# Fitting a nanobody to the helices of Csm2

How does a binder grip a surface where greasy and charged side chains lie side by side? On the CRISPR system Cms protein Csm2 from Rhodothermus, a helical face mixes nonpolar and aromatic groups with acids and bases. Covering the former can favor binding, but burying a charge without a partner is costly.

The target sequence is: MNIPGDLAKLKPEEIDSLANEMGRKYAQNVKTAQVRNVFAHINRMRTRMRRGQGIGPEMRRDLVMLKPRLAYAGGRQKEVRPMSDDLRQAVDAVLNSQNFEQALRNFFDLVEAIVAYHKYHGGTDN

The starting nanobody is: QVQLVESGGGLVQVGGSLRLSCVVSGSISRLYIMGWYRQAPGKRREMVADIGIGGDTKYAGSVKGRFTISRDNAKKTSYLQMNNVKPEDTGVYYCRLISWDIYWGQGTQVTVSS

In silico complex, binder last:
Amino acid sequence: MNIPGDLAKLKPEEIDSLANEMGRKYAQNVKTAQVRNVFAHINRMRTRMRRGQGIGPEMRRDLVMLKPRLAYAGGRQKEVRPMSDDLRQAVDAVLNSQNFEQALRNFFDLVEAIVAYHKYHGGTDN
Amino acid sequence: QVQLVESGGGLVQVGGSLRLSCVVSGSISRLYIMGWYRQAPGKRREMVADIGIGGDTKYAGSVKGRFTISRDNAKKTSYLQMNNVKPEDTGVYYCRLISWDIYWGQGTQVTVSS
Repeated sequence: MNIPGDLAKLKPEEIDSLANEMGRKYAQNVKTAQVRNVFAHINRMRTRMRRGQGIGPEMRRDLVMLKPRLAYAGGRQKEVRPMSDDLRQAVDAVLNSQNFEQALRNFFDLVEAIVAYHKYHGGTDN
Repeated sequence: QVQLVESGGGLVQVGGSLRLSCVVSGSISRLYIMGWYRQAPGKRREMVADIGIGGDTKYAGSVKGRFTISRDNAKKTSYLQMNNVKPEDTGVYYCRLISWDIYWGQGTQVTVSS
């Protein structure tokens, strides 16, 4: 996947396009339950930010600790590894960003869109 | 809580037109995929049309060229324009929204009469 080195630089249309491509790729080999298991912790982080807790000092630590969590998921299931590797690259693109807040917001938008497109491309029969 | 409310269903003559609307209410992120599905009596619910976050569309072969899906993000509304309707288009039409979760409306009846 072509994830930029600084996630803050993604425009909304680029987030949509990237998420669509990633969702389509993952739908080939990763089941809905596996996606939700990997993304559950990220969704809790997103929810905490949106409920007005904002981006506090804990958020950066939580993001750093997400990396070993993703590596573990990819290590347990080979079909998940490409997705976990992509997500770890996205995490680094947030941590290395010149605008951490915008990069983090784009990360959560990207993840949410990937989940939506994965379901869309996964061929769920309603 | 997110709710989807369909409207615009009813009786339409073969060859006629009908426009369905689906209004999204409640607290939801801006990143969602909209779709329309339909179910005839005794049959499985089937995809009719989908519209992605960025506006890309996909249609079932049986409606391609006759139906058009669109969305108005400011109004949180999806539309299904049904033209040149056929008897096989009769059924309950459901709005579907995909975000982190999948949401369905309660449906609106479309009946095509000769």

Numbering runs sequentially along each chain, not by an antibody scheme. Every structure and every change in binding here comes from computation, not experiment.

At the start, the nanobody's CDR1 loop pairs R30 with target D109, while I53 in CDR2 lies against target D16, A113 and Y117. In CDR3, W100 rests among target F39, N43, V111, E112 and V115. Each round mutates the template, the best design so far, and is compared with it. Mutations are always in the nanobody.

## The loops along the helical face

Round 1 combines I33V in CDR1 with S99E in CDR3, and ranks far lower. Nanobody I33 lies against target A116, Y117 and Y120, and S99 sits at the edge of target E112. The mutant cannot be placed reliably, so its contacts are unknown. Trimming a nonpolar contact or setting acid beside acid could each be responsible.

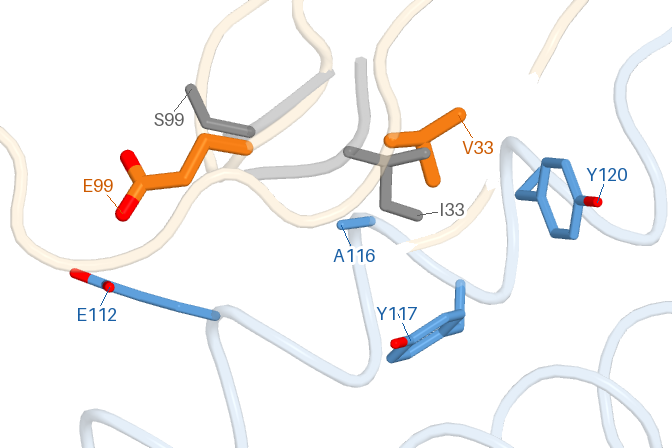
I33V and S99E near target E112, A116, Y117 and Y120, with old side chains gray, new ones orange and target residues blue. Throughout, dashed lines are the polar contacts of just the one model drawn; the description keeps to bonds found in a majority of the models.

In round 2, L31A in CDR1 and I53F in CDR2 are together predicted to improve binding. Alanine gives up leucine's contacts with target D109 and E112. F53 keeps target D16 but leaves A113 and Y117, and nanobody S29 loses its hydrogen bond to E112. Meanwhile, nanobody Y32 settles against E112 and A113, a rearrangement that may explain the gain. Both mutations enter the template.

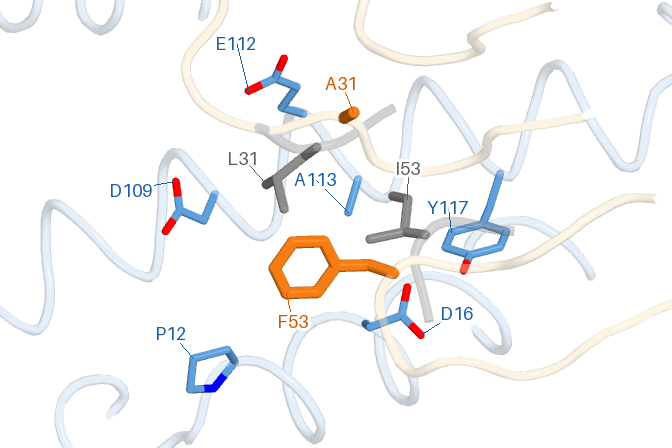
I53F and L31A, with target D16, D109, E112, A113 and Y117.

Round 3, Y32F with F53S, is inferior by the score. Nanobody Y32 hydrogen-bonds to the backbone of target D109, whereas F32 finds no stable contact here. S53 swaps ring packing against target D16 for a hydrogen bond, and nanobody S29 regains E112. The new polar bonds apparently fail to offset the losses.

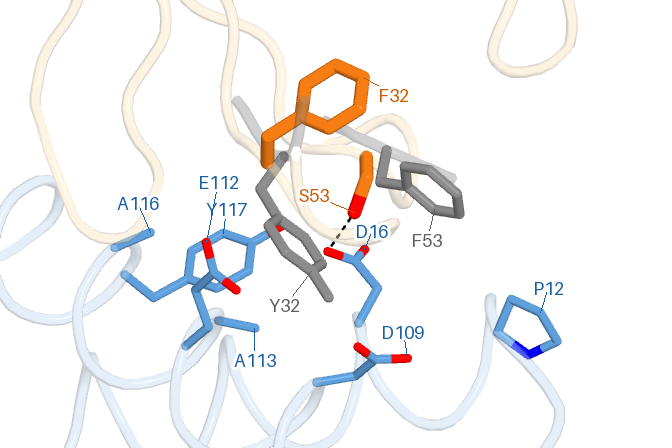
Y32F and F53S, with target D16, D109, E112 and A113.

Round 4 pairs S29N in CDR1 with I102L in CDR3 and ranks about level, so the template stays. Serine's hydrogen bond to target R50 gives way to a faint contact with D109, and leucine only brushes target K119, which isoleucine lay against. Neither original contact seems decisive here.

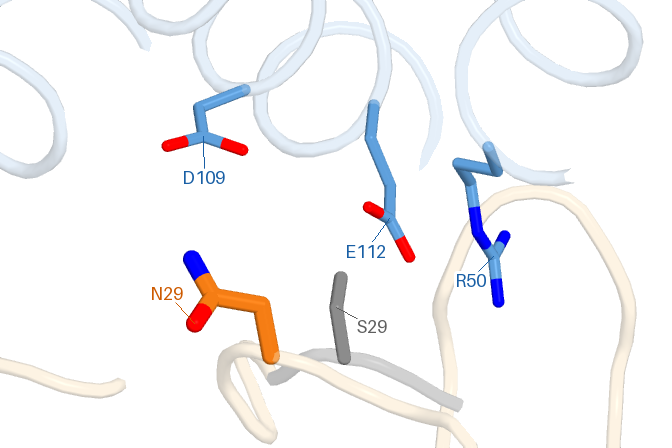
S29N, with target R50, D109 and E112.

With I98V and S99R, both in CDR3, round 5 is predicted to diminish binding. Nanobody I98 spans target A116, K119 and Y120, but the shorter valine reaches only A116. R99 forms a salt bridge with target E112, yet brings its positive charge near target R46 and R50, and nanobody Y32 loses E112. A salt bridge has to be judged along with its surroundings.

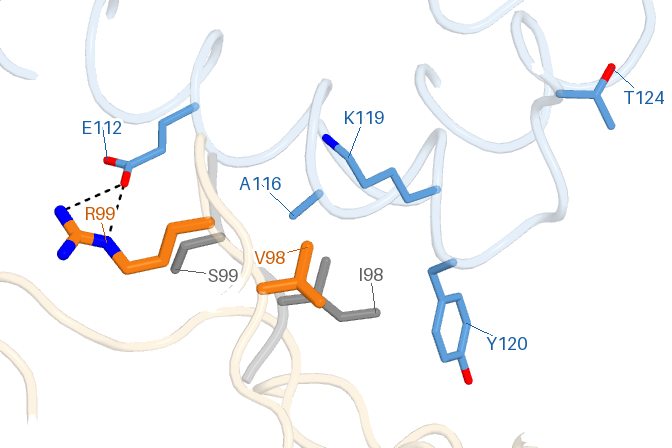
S99R and I98V, with target E112, A116, K119 and Y120.

Round 6, R30F in CDR1 plus I98A, ranks lower. The ring touches target P12 and D109 but cannot replace arginine's salt bridge to D109. Alanine keeps only a trace of contact with target A116. Either loss could outweigh the new backbone hydrogen bond from nanobody S99 to target K119.

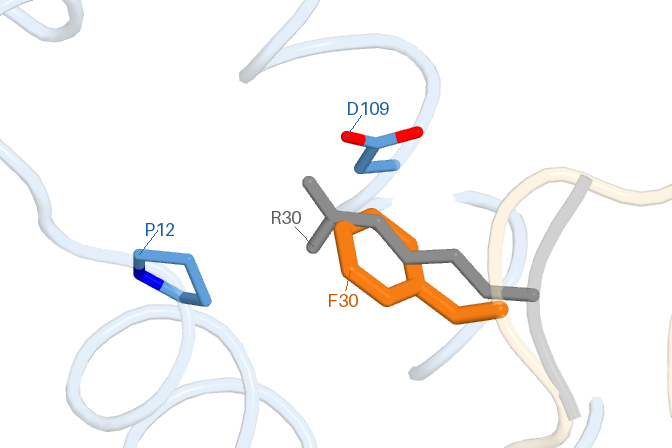
R30F, with target P12 and D109.

## CDR3 and its neighbors

The round 7 design, carrying I98V and D101G, is less likely to bind, by the model. Valine again loses target K119 and Y120, while glycine removes a marginal contact with K119. Shortening position 98 is a recurring suspect, though glycine may also loosen the loop.

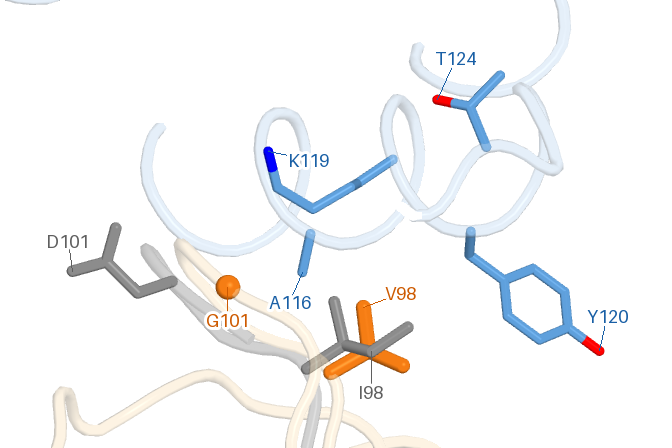
I98V and D101G, with target A116, K119 and Y120.

Round 8 makes R96E alone, at the base of CDR3, and is predicted to impair binding. Neither side chain holds a lasting contact with the target, so the contacts do not explain the result. The charge reversal may act indirectly.

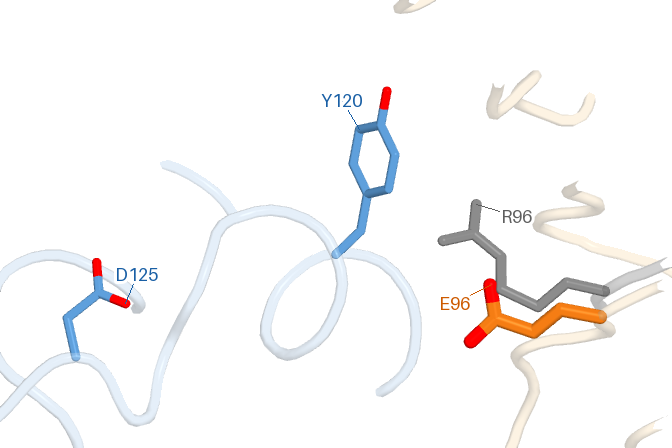
R96E, with target Y120 and D125.

D101Y, in round 9, leaves the score essentially unchanged and is not kept. Aspartate only grazes target K119 in this template, and tyrosine finds no regular partner, so little is lost or gained.

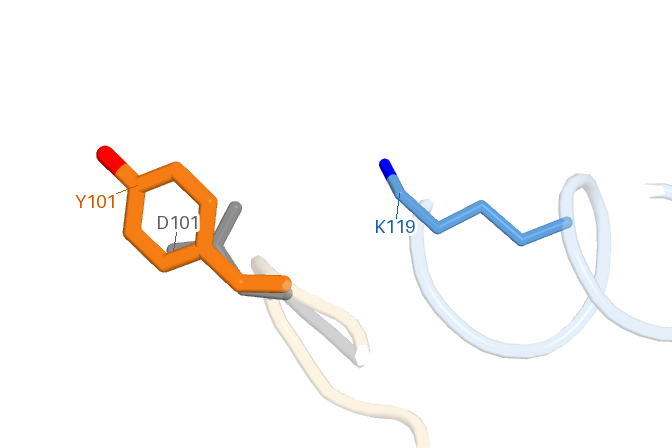
D101Y, with target K119.

Round 10 joins G54R in CDR2 to S99W and is far inferior by the score. Nanobody G54 and S99 sit just beside target D16 and E112, respectively. The model finds no convincing placement for the mutant. Crowding is plausible, since both small residues become very large.

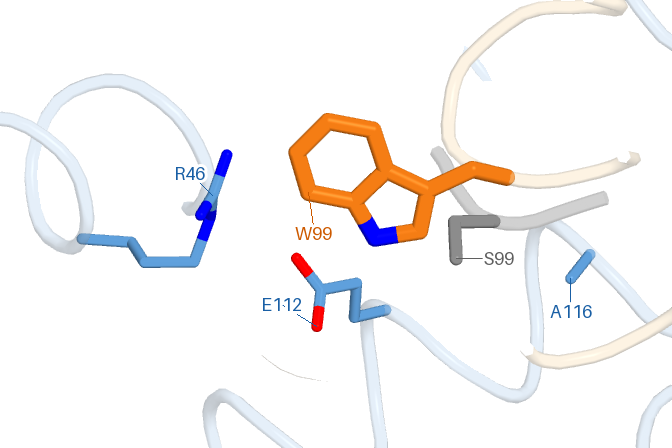
S99W, with target R46, E112 and A116.

Predicted binding holds steady in round 11 with I102V, and the template is unchanged. Valine, like leucine earlier, weakens the contact with target K119, suggesting that this contact contributes little.

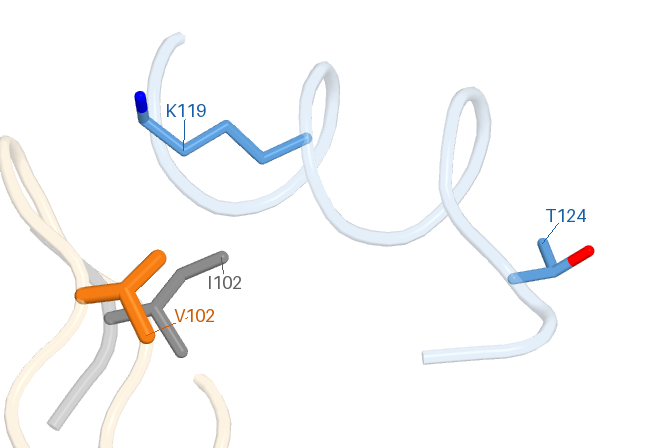
I102V, with target K119 and T124.

F53H and S99Q make the round 12 design much less likely to bind, by the model. They put a more polar ring where phenylalanine meets target D16, and a longer side chain beside target E112. No trustworthy complex emerges, and the two effects cannot be separated.

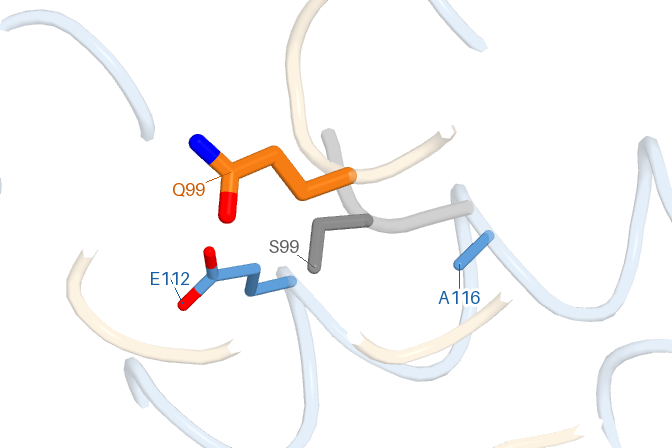
S99Q, with target E112 and A116.

## Around target D16, E112 and Y120

Round 13 tests Y32F alone, and it ranks higher, becoming the template. Without the hydroxyl, the ring loses its bond to the target D109 backbone and its contact with E112, but keeps A113 and gains D16. Nanobody S29 now hydrogen-bonds to D109. Since round 3 used the same template, its decline points to F53S, at least in combination with F32.

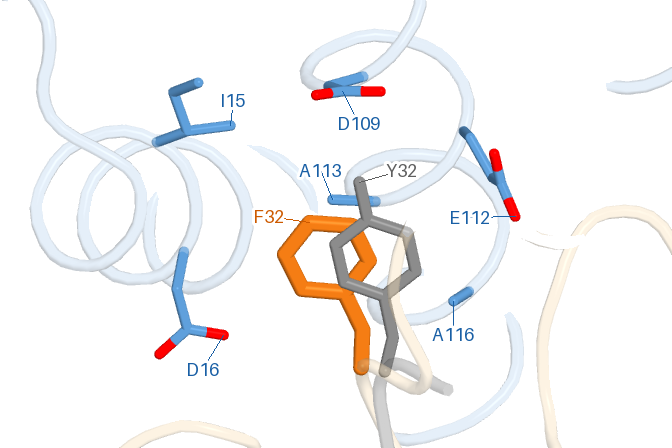
Y32F, with target D16, D109, E112 and A113.

In round 14, K58S in CDR2 makes no clear difference to predicted binding and is set aside. Lysine lies along target Y120, which serine hardly reaches, and nanobody F32 slips off target D16. These losses appear tolerable.

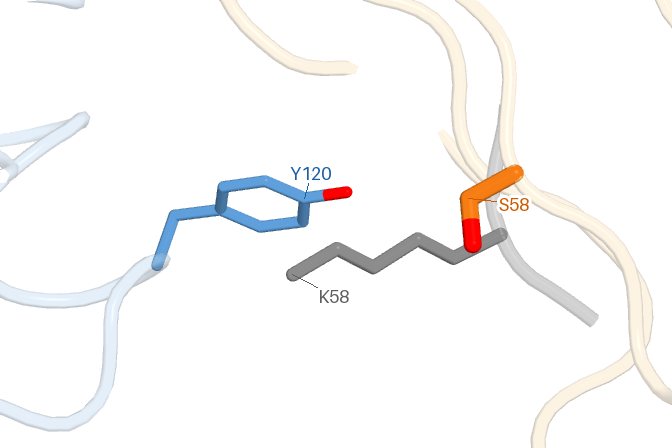
K58S, with target Y120.

S99M, the only mutation in round 15, is predicted to impair binding. Serine hydrogen-bonds to target E112 in this template, whereas methionine merely rests against it. Elsewhere, nanobody S29, F32 and W100 lose their links to target D109, D16 and N43, respectively. Extra bulk at 99 probably shifts the fit, consistent with every larger residue tried there.

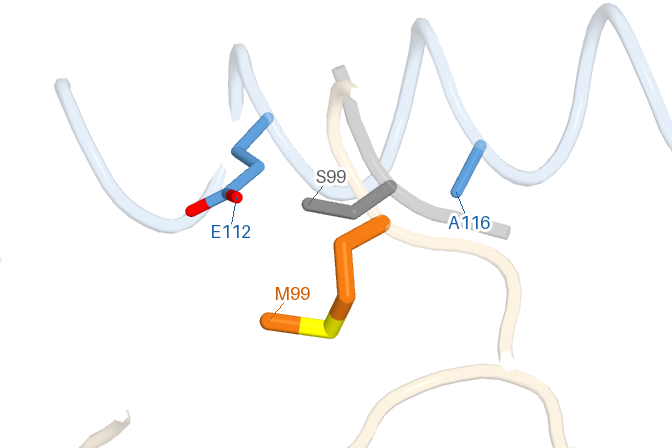
S99M, with target E112 and A116.

Round 16 isolates F53H, which proves inferior by the score. Phenylalanine covers target P12 and D16, while histidine just skims D16. In CDR1, R30 loses target P12, S29 loses D109, and F32 moves from D16 to E112. As with serine, a polar residue at 53 seems to support the neighboring loop less well.

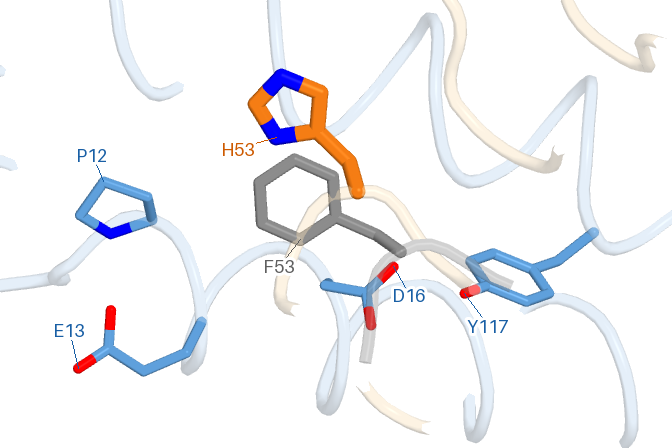
F53H, with target P12, E13 and D16.

Round 17 brings together G52L in CDR2 and D101Y, and is predicted to boost binding greatly. Glycine scarcely meets target Y117, but leucine nestles against both Y117 and Y120. Y101 gives up the salt bridge that aspartate makes with target R36 in this template, and only brushes N43 and K119. Nanobody S27 and W100 gain hydrogen bonds to target R46 and E112, respectively.

Both mutations are carried forward. Because D101Y was neutral on an earlier template, leucine's cover of the tyrosines is the likelier cause, though G52L is never tested alone.

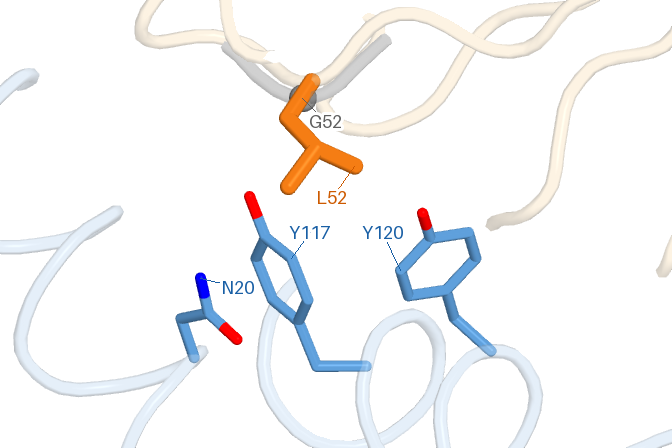
G52L, with target N20, Y117 and Y120.

In round 18, I98L with S99R ranks far lower. Leucine preserves the contacts with target A116, K119 and Y120. Arginine replaces serine's hydrogen bond to target E112 with a salt bridge, but again approaches R46 and R50. Nanobody S27 loses its bonds to both arginines, and W100 loses R46. Repulsion and crowding at 99 are the more evident suspects.

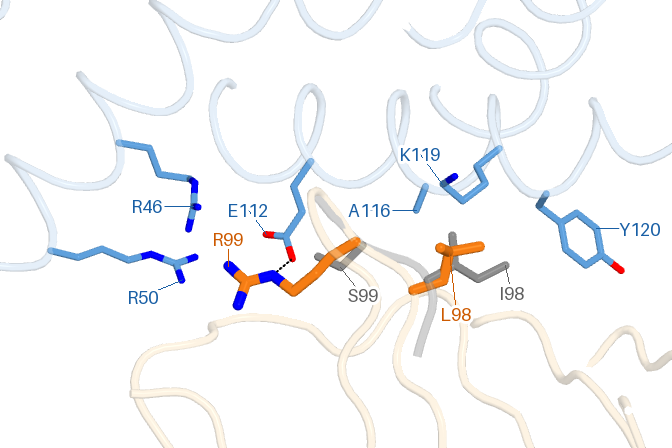
S99R and I98L, with target R46, R50, E112, A116, K119 and Y120.

Round 19, S29Y, is predicted to diminish binding sharply. Tyrosine lies against target R50 and D109 in place of serine's hydrogen bond to D109. Nanobody S27 loses target R46 and R50, and F53 loses target E13. Asparagine was tolerated earlier, so the bulky ring may be displacing CDR1.

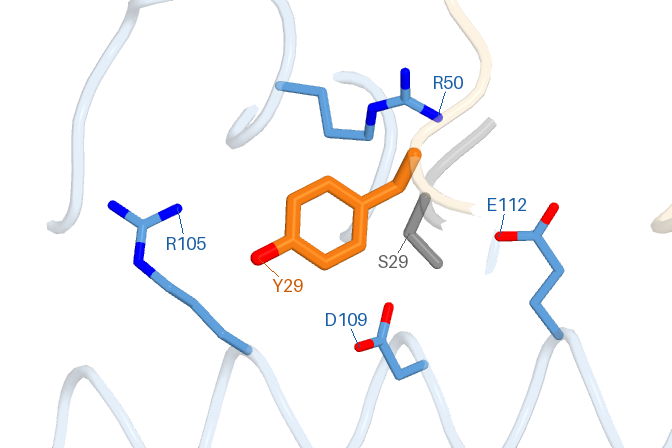
S29Y, with target R50, D109 and E112.

## The whole interface

The best design comes from round 17 and carries L31A, Y32F, G52L, I53F and D101Y. It ranks far higher than the start, and its interface is modelled with confidence.

Its sequence is: QVQLVESGGGLVQVGGSLRLSCVVSGSISRAFIMGWYRQAPGKRREMVADILFGGDTKYAGSVKGRFTISRDNAKKTSYLQMNNVKPEDTGVYYCRLISWYIYWGQGTQVTVSS

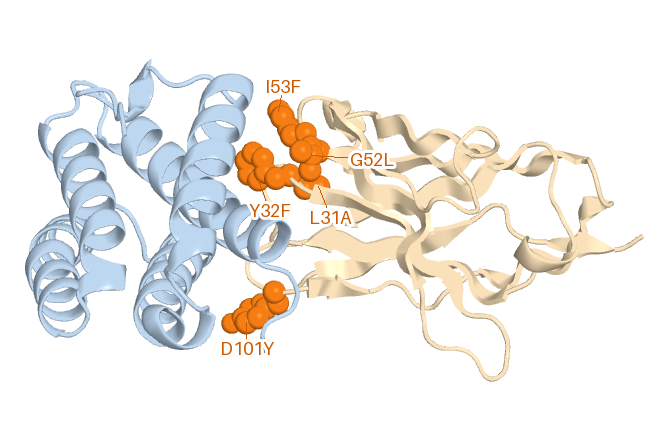
The final complex, with the target pale blue, the nanobody pale orange and side chains that differ from the start as orange spheres.

The predictions favor nonpolar cover of target A116, Y117, K119 and Y120, shared among nanobody I33, L52 and I98. They favor phenylalanines at 32 and 53, over target A113, D16, P12 and E13. Nanobody W100 makes broad contact around target F39, V111 and V115, though no mutation tests it.

Around the charged residues, the model favors compact polar side chains: nanobody S27 at target R46 and R50, S29 at D109, and S99 at E112, with R30 supplying a salt bridge to D109. Nanobody positions 58, 101 and 102 appear more forgiving.

The predictions argue against enlarging nanobody S99, placing a bulky ring at 29, making 53 polar or reversing the charge at 96. Shortening I98 also looks unfavorable, although that evidence comes only from paired mutations.